Scientist: The target is a Bet v I/Major latex protein domain-containing protein from rosids.

Target sequence: MCVTIFTQEFNTSVSPTKLFNALILDSHNLVPKLVPQSIKSIEFIQGDGGLGSIKQTNFPEGSYFKYLKHKIDDLDADNLMCKFTLIEGGVLGDKLESISYEVKMEASGSGSGSVCKMTSHYHTKGEFVIKEGGINDGKDKALGLYKLVEEYLLANPNVYA

Starting minibinder: DEPFQKIIALQNRLRMLLMFLIAPAAQVSSSGKGGKDEVLEKIQEIFQEAFQEVQEELKEAAQ

The two are predicted to dock like this:
């Protein structure tokens, strides 16, 4: 069994508490409302969102993935940290046993915004080896999209506050 | 192995897109205040298109 580590971070003008509430605590309500054609539902099939809860993401009919199940391993709202593990669905199977995540949010140094850091641990089965460049493929495309959205918001400052 | 490596990367891109959707949506939509619906709808359209692109790439990689 091997562990491959992948770290990503991004900056946002959203406050750390608001970001944590939206991304960690309320995303199961928020995401299906925002993109119903892409995420059908997110439900707790065990627990209510605290430690040991299991959250199931369901994709629409015809999607490549049918579902994902994540277990909440640690939740520390005072320190804006959450650990959770993909335990079933998605890419898991003969080559991957699990993917563990740690998300941490901190205030940005000089503003009211945040830095969000996610660390991922890919636990492989047998002799399968993840090519590190492979996981990073498409990362710049996603970051580029986020930058364009931020530029759009900056061009429309009267809409938010 | 090559198709599966790409499928792993595409699952990670899907996760990144979810994170990147939530941040601007949280900033724009706070309590259902009027006048913000057009900006939120634009954000939703951008990300729905990006998610659809990932689904198409996943199906392509699996073939």
């Amino acid at each position: 069994m091997c562990v491959t580590i992948f770290t990503q971070e991004f900056n946002t003008s959203v406050s750390p508490t608001k970001l944590f509430n939206a991304l960690i605590l309320d995303s199961h309500n928020l995401v299906p409302k925002l993109v119903p054609q892409s995420i059908k539902s997110i439900e707790f099939i065990q627990g209510d969102g605290g430690l040991g809860s299991i959250k199931q993401t369901n994709f629409p009919e015809g999607s490549y993935f049918k579902y994902l199940k994540h277990k909440i391993d640690d939740l520390d709202a005072d320190n804006l940290m959450c650990k959770f593990t993909l335990i079933e669905g998605g890419v898991l199977g003969d080559k991957l046993e699990s993917i563990s995540y740690e998300v941490k949010m901190e205030a940005s140094g000089s503003g009211s915004g945040s830095v969000c850091k996610m660390t991922s641990h890919y636990h492989t089965k047998g002799e399968f080896v993840i090519k590190e460049g492979g996981i990073n493929d498409g990362k710049d495309k996603a970051l580029g999209l986020y930058k364009l959205v931020e530029e759009y918001l900056l061009a429309n400052p009267n809409v938010y506050a | 192995d090559e198709p599966f490596q790409k499928i792993i990367a595409l699952q990670n891109r899907l996760r990144m897109l979810l994170m990147f959707l939530i941040a601007p949506a949280a900033q724009v939509s706070s309590s259902g205040k009027g006048g913000k619906d057009e900006v939120l709808e634009k954000i939703q359209e951008i990300f729905q298109e990006a998610f659809q692109e990932v689904q198409e790439e996943l199906k392509e990689a699996a073939q």

Colleague: All structures and binding outcomes here are computed, not measured.

Scientist: Binder Phe20 rests against target Phe10, Ala142, Leu143 and Tyr146. Does F20L weaken or strengthen binding?

Colleague: It strengthens predicted binding, making this candidate the incumbent, the design to beat. Leu20 keeps the same partners, and nearby binder Met16 reaches target Leu143. A smaller, flexible side chain may settle into this hydrophobic pocket more easily than a ring.

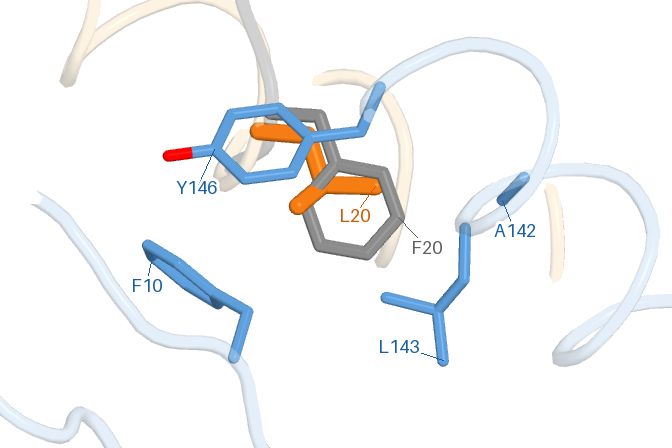
F20L, with the old side chain gray, the new one orange, and target Phe10, Ala142, Leu143 and Tyr146 blue. Here and below, any dashes link polar atoms that lie close in one sampled model; only those that persist from model to model count as bonds in the text.

Scientist: Binder Glu2 pairs with target Lys131, Ala26 has a backbone hydrogen bond to Lys18, Lys36 grazes Val159, and Gln48 meets Val35 and Gln37. Would E2Y/A26Y/K36F/Q48V outcompete the incumbent?

Colleague: No, it is predicted to lose. Tyr26 lies against target Lys18 and Ala22, and positions 36 and 48 keep their partners, but Tyr2 finds no lasting contact. Losing the salt bridge and hydrogen bond may outweigh the added packing.

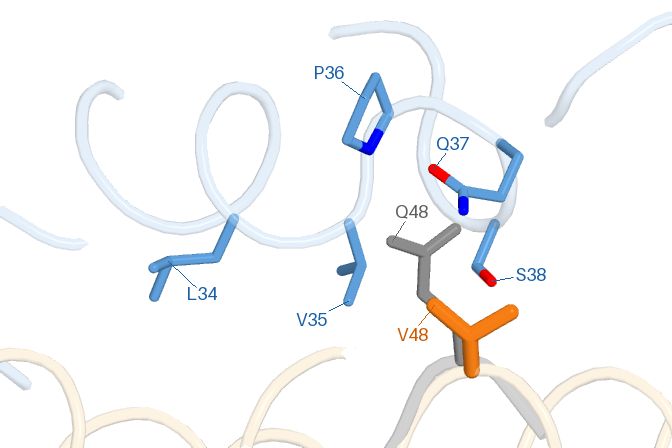
Q48V beside target Val35, Gln37 and Ser38.

Scientist: Binder Gln5 hydrogen-bonds to the target backbone at Val129 and Lys131, Leu20 fills the Phe10 pocket, Ile22 meets Leu23 and Val31, and Phe51 meets Val35 and Ser38. What happens with Q5K/L20V/I22S/F51L?

Colleague: Predicted binding deteriorates sharply, and no reliable complex emerges. Shrinking three hydrophobic side chains while replacing a hydrogen-bonding one probably removes too much support.

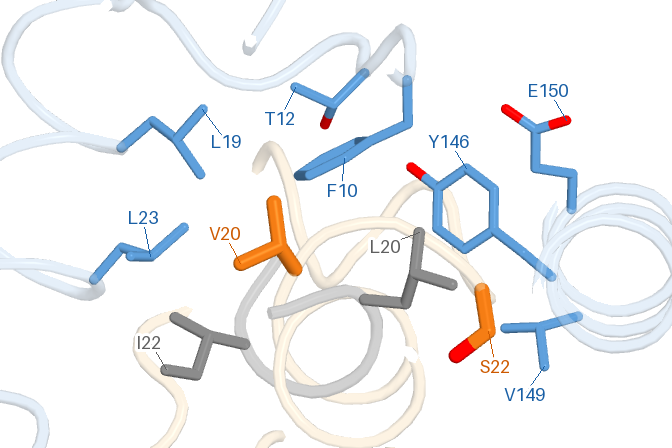
I22S/L20V overlaid on the incumbent's pose, with target Phe10, Leu23 and Tyr146.

Scientist: Binder Gln11 hydrogen-bonds to target Val91's backbone, Leu18 contacts Val31 and Ile39, Leu20 occupies its pocket, and Leu21 touches Leu34 and Val35. Does Q11N/L18A/L20Y/L21V weaken or strengthen binding?

Colleague: It weakens in the prediction. Tyr20 keeps the pocket contacts, but Asn11 loses the hydrogen bond, Ala18 hardly reaches target Val31, and Val21 retains only Leu34. Shorter reach and the returning ring could both contribute.

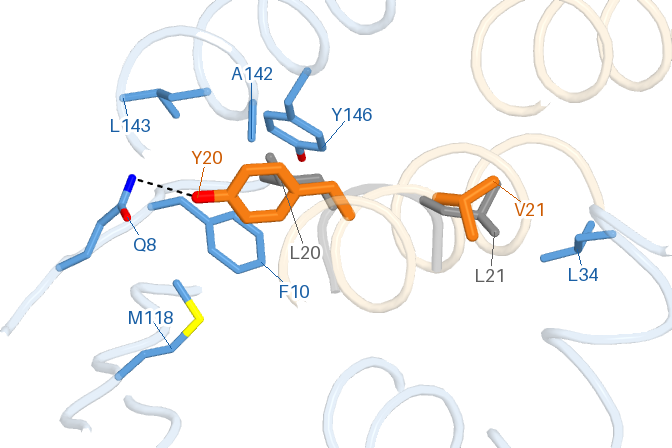
L20Y/L21V among target Phe10, Leu34 and Tyr146.

Scientist: Binder Pro24 touches target Tyr146 and Val149, Gln27 hydrogen-bonds to Ser13, Lys36 skims Val159, and Gln48 contacts Val35 and Gln37. Would P24A/Q27M/K36R/Q48N outcompete the incumbent?

Colleague: Plausibly not; they are modelled as evenly matched, so the incumbent stays. Met27 trades its hydrogen bond for packing around target Val14 and Leu153, Asn48 bonds to Ser38, and Ala24 loses Val149. Gains and losses may cancel.

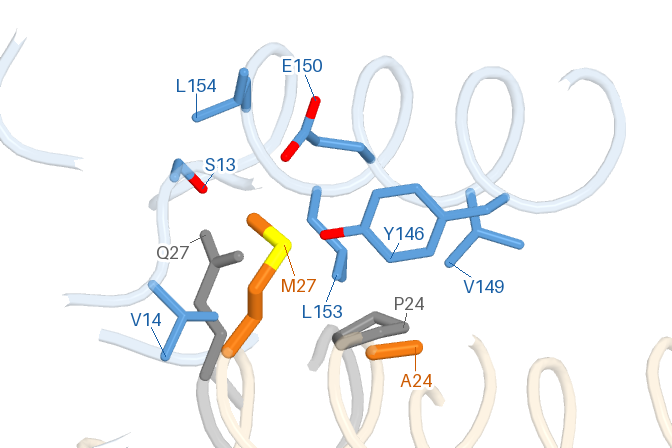
Q27M/P24A near target Ser13, Val14, Tyr146 and Leu153.

Scientist: Binder Phe4 lies against target Val91, Lys95 and Phe128, Leu14 against Phe59, Leu20 in its pocket, and Leu21 against Leu34 and Val35. What happens with F4V/L14Q/L20Q/L21E?

Colleague: Binding is expected to deteriorate. Gln20 adds a hydrogen bond to target Ala142's backbone, but all four positions lose some packing. Putting Glu21's charge beside target Leu34 may also cost something, though no substitution is isolated.

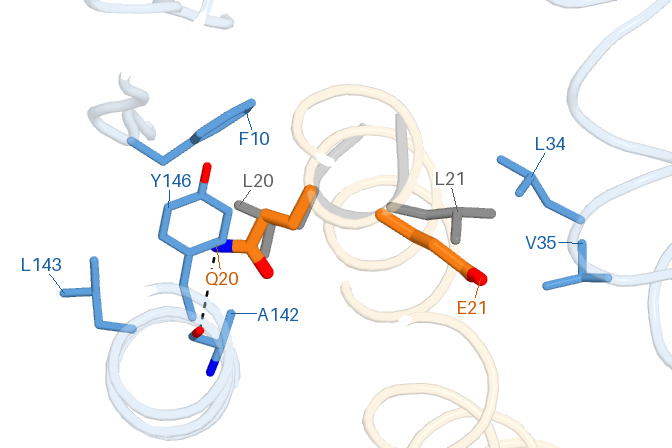
L20Q/L21E with target Phe10, Leu34, Val35 and Ala142.

Scientist: F4K/Q5M/Q11E/A23G changes that same binder Phe4, the backbone-binding Gln5 and Gln11, and Ala23, which touches target Thr12. Does binding weaken or strengthen?

Colleague: Neither; predicted binding is steady, and the incumbent remains. The glutamines' hydrogen bonds disappear, but Lys4 bonds to target Val91's backbone and binder Arg15 to target Tyr101, perhaps compensating.

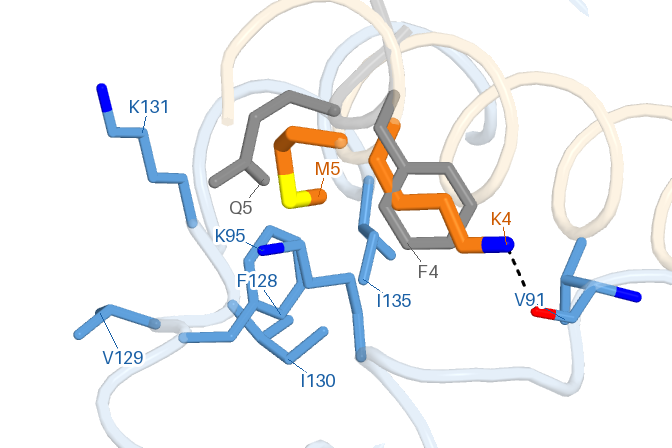
Q5M/F4K beside target Val91, Lys95, Phe128 and Lys131.

Scientist: Binder Gln27 bonds to target Ser13, Lys42 touches Tyr152, Gln48 meets Val35 and Gln37, and Leu58 meets Tyr64 and Phe65. Would Q27M/K42F/Q48N/L58M outcompete the incumbent?

Colleague: Yes, the prediction is that it would, and all four substitutions carry forward. Phe42 spreads across target Leu148, Val149 and Tyr152, Met27 reaches Val14, Lys18 and Tyr160, Asn48 bonds to Ser38, and Met58 keeps the aromatic partners. A ring plausibly suits that nonpolar helix face better than lysine. Q27M and Q48N also appear in an evenly matched candidate, which hints at K42F or L58M without isolating either.

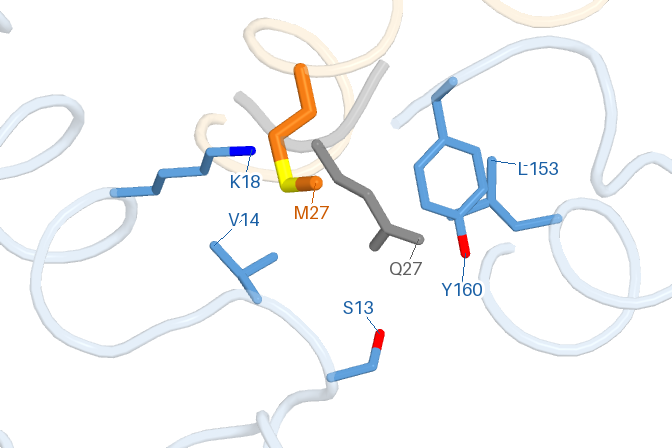
Q27M among target Ser13, Val14, Lys18 and Tyr160.

Scientist: Binder Arg15 hydrogen-bonds to target His70 and contacts Phe84, Tyr101 and Met118. Binder Val39 meets target Tyr152, Asn156 and Val159, Met58 meets Tyr64 and Phe65, and Lys59 bonds to Gly62's backbone. What happens with R15L/V39I/M58K/K59Q?

Colleague: Computed binding deteriorates. Ile39 and Lys58 keep their neighbors, but Leu15 loses target His70 and Phe84, and Gln59 loses the Gly62 bond. Those missing polar links are a likely cause.

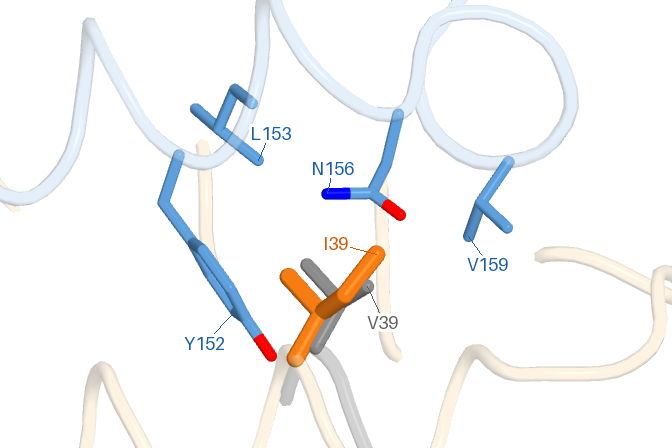
V39I beside target Tyr152, Asn156 and Val159.

Scientist: Binder Ala9 sits against target Gly134, Ala26 against Leu30, and Phe42 against the Tyr152 patch, while Gln55 bonds to Tyr64's backbone. Does A9L/A26D/F42V/Q55Y weaken or strengthen binding?

Colleague: It greatly weakens predicted binding, leaving the binder's placement uncertain. Crowding at position 9, a charge beside target Leu30, and lost packing or hydrogen bonding are all possible explanations.

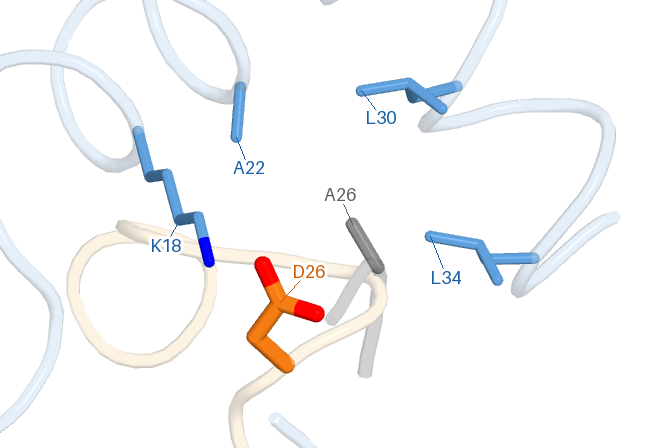
A26D overlaid on the incumbent's pose, with target Lys18, Ala22, Leu30 and Leu34.

Scientist: In this incumbent, binder Leu21 nestles against target Leu145, Tyr146 and Val149. Would L21A compete better for the target?

Colleague: No, it is predicted to lose by a wide margin. Ala21 leaves that helix and only brushes target Leu34. This lone substitution suggests that leucine is a hydrophobic anchor whose reach a methyl group cannot replace.

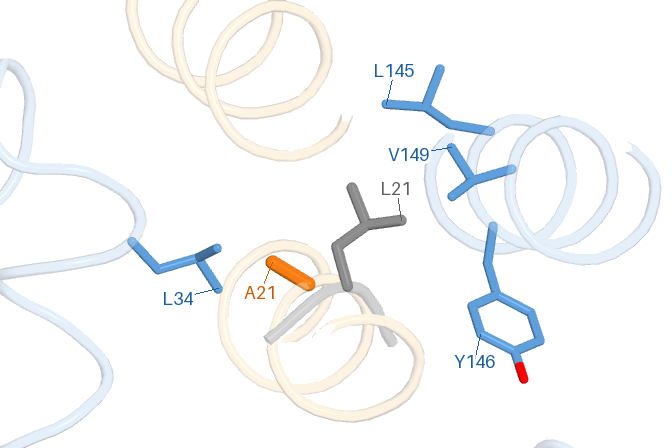
L21A with target Leu34, Leu145, Tyr146 and Val149.

Scientist: Binder Ile22 contacts target Leu23 and Val31, and Phe47 contacts Val35 and Ser38. In the binder's loop, Lys33 touches target Asn158 and Val159, which Gly34 grazes. What happens with I22V/K33H/G34L/F47N?

Colleague: Modelled binding deteriorates severely, with no trustworthy arrangement to inspect. Val22 and Asn47 offer less hydrophobic surface, and replacing glycine may strain the loop.

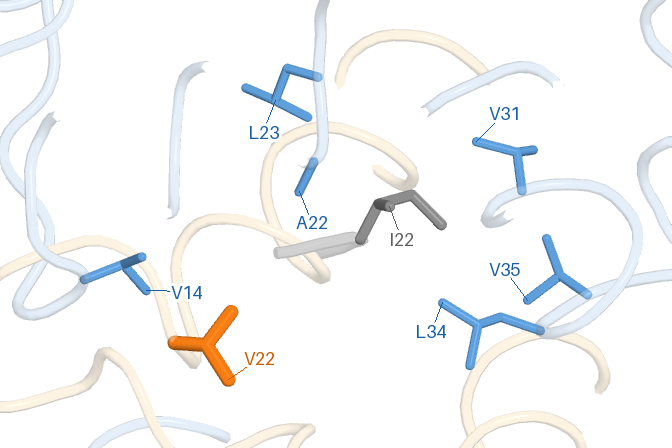
I22V overlaid on the incumbent's pose, with target Leu23, Val31 and Leu34.

Scientist: Phe51, on the binder's second helix, now touches target Ser38, Ile39 and Phe59. Does F51L alone weaken or strengthen binding?

Colleague: It weakens predicted binding. Leu51 contacts target Val35 and Ser38 but misses Ile39 and Phe59. The ring's reach and aromatic packing seem to matter here.

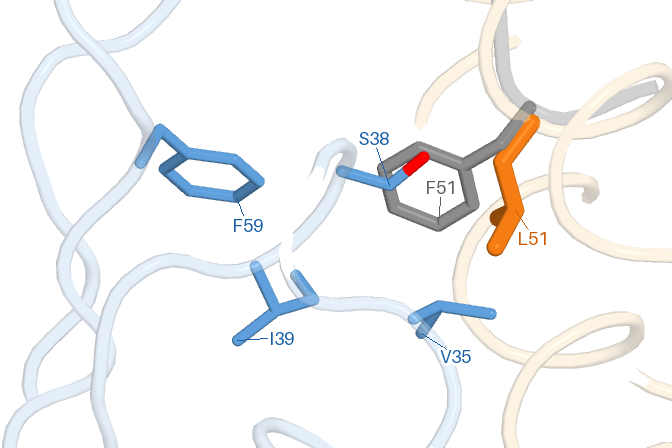
F51L beside target Val35, Ser38, Ile39 and Phe59.

Scientist: Binder Arg13 forms a salt bridge with target Asp137 and lies against Gly138 and Lys141. Would R13S outcompete the incumbent?

Colleague: Plausibly not; they look even in the prediction, so Arg13 stays. Ser13 just skims target Gly138. Relief from the repulsion between arginine and target Lys141 may offset the lost salt bridge.

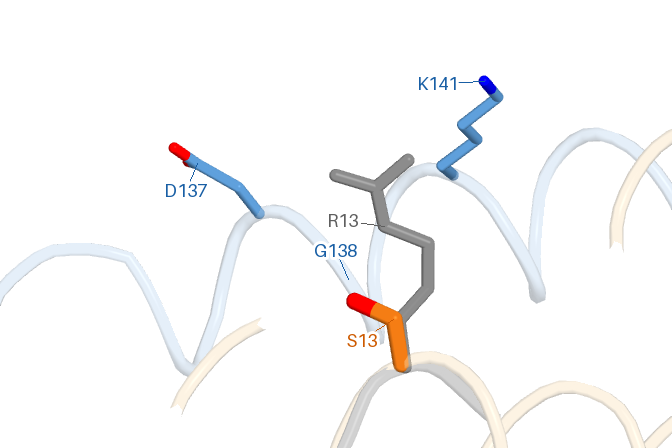
R13S near target Asp137, Gly138 and Lys141.

Scientist: Binder Ala9 faces target Gly134. What happens to binding with A9R?

Colleague: It is expected to deteriorate greatly. Arg9 still touches that glycine, but the binder shifts, and its Gln11 and Asn12 lose their bonds to the target backbone. The helices probably approach too closely here for a long side chain.

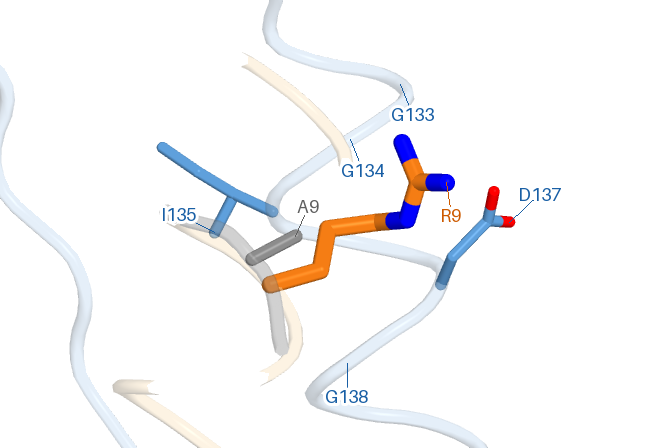
A9R against target Gly134, Ile135 and Gly138.

Scientist: Binder Glu2 now only grazes target Lys131, Leu18 touches Val31, Gln44 bonds to Leu34's backbone, and Phe51 meets Ser38, Ile39 and Phe59. Does E2D/L18V/Q44M/F51A weaken or strengthen binding?

Colleague: Computed binding weakens drastically, and no dependable structure results. Given F51L, removing the ring is a reasonable suspect, though Met44 also cannot make glutamine's hydrogen bond.

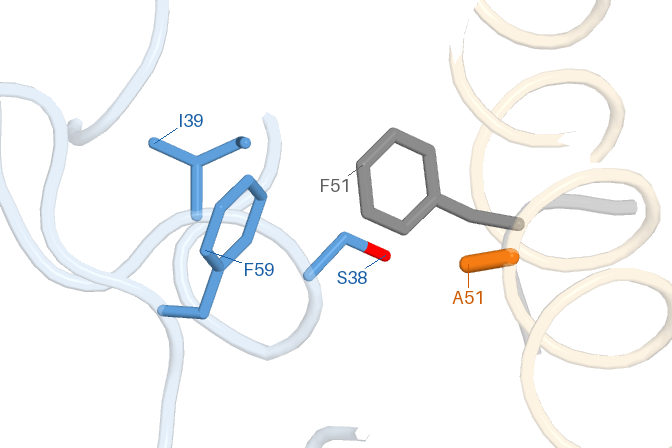
F51A overlaid on the incumbent's pose, with target Ser38, Ile39 and Phe59.

Scientist: Binder Phe4 sits among target loop residues Val91, Lys95 and Phe128. Would F4Y outcompete the incumbent?

Colleague: No, it is expected to lose. Tyr4 keeps those contacts and adds a bond to target Val91's backbone, but binder Asn12 loses its bond to target Ile135, and binder Leu21 loses target Leu145. The local contacts don't explain the result; accommodating the hydroxyl may disturb the helix further along.

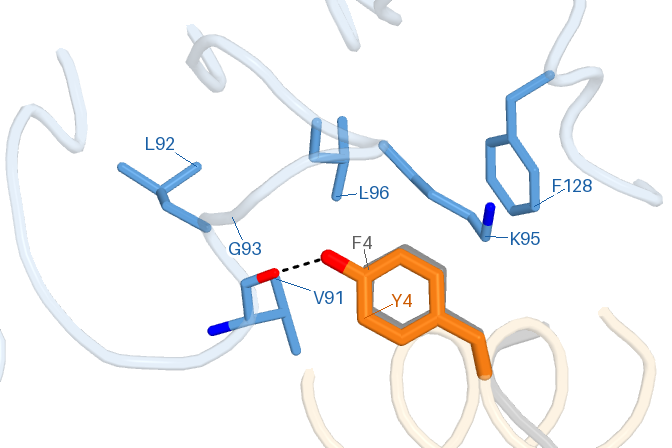
F4Y among target Val91, Lys95 and Phe128.

Scientist: Binder Phe4 and Phe51 have the partners just described, Gly32 has no stable contact, and Val39 meets target Tyr152, Asn156 and Val159. What happens with F4L/G32P/V39Q/F51L?

Colleague: Predicted binding deteriorates. Pro32 stays free of the target, and Gln39 bonds to target Asn156's backbone, but Leu4 loses target Val91 and Leu51 again misses Ile39 and Phe59. F51L, unfavorable alone, could account for the decline.

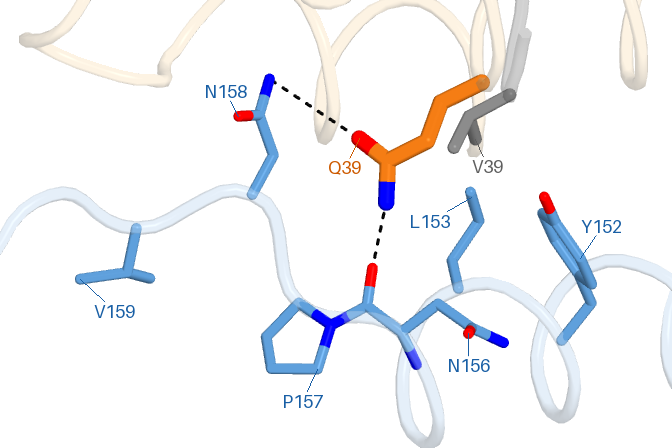
V39Q with target Tyr152, Leu153, Asn156 and Asn158.

Scientist: Binder Leu20 still contacts target Phe10, Ala142, Leu143 and Tyr146. Does L20Q alone weaken or strengthen binding?

Colleague: Neither; modelled binding is steady, and Leu20 stays. Gln20 keeps every partner except target Leu143. Since glutamine matches leucine, and leucine beats phenylalanine, size and flexibility seem more important here than hydrophobicity.

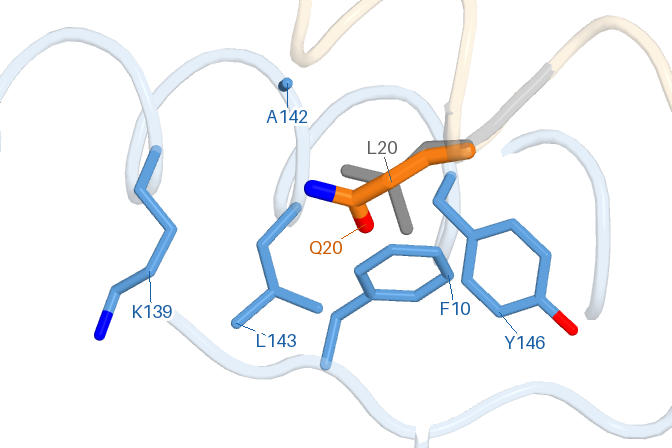
L20Q beside target Phe10, Ala142, Leu143 and Tyr146.

Scientist: Which candidate is best overall?

Colleague: The one carrying F20L/Q27M/K42F/Q48N/L58M. It is predicted to bind better than the starting design, with a confidently modelled interface.

Final sequence: DEPFQKIIALQNRLRMLLMLLIAPAAMVSSSGKGGKDEVLEFIQEIFNEAFQEVQEEMKEAAQ

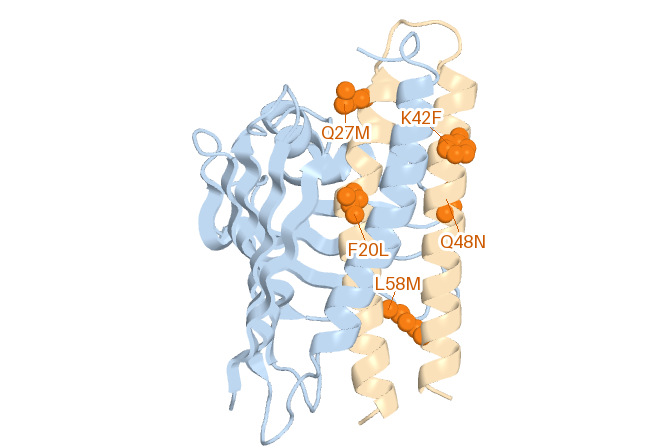
The final complex, with the target pale blue, the binder pale orange, and side chains that differ from the start as orange spheres.

Scientist: What does this target want from a binder?

Colleague: The predictions favor hydrophobic anchors on both binder helices: Leu21 against target Leu145, Tyr146 and Val149, and Phe51 against target Ile39 and Phe59. They prefer a small residue at binder position 9, a medium, flexible one at 20, and phenylalanine over tyrosine at 4, while position 13 tolerates serine.

With less certainty, because the substitutions come in groups, they favor binder Phe42 on the target's Tyr152 patch, nonpolar bulk at binder positions 18, 22 and 47, and Arg15 reaching target His70. They argue against trimming the anchors, crowding target Gly134, or assuming that an extra hydrogen bond improves the whole interface.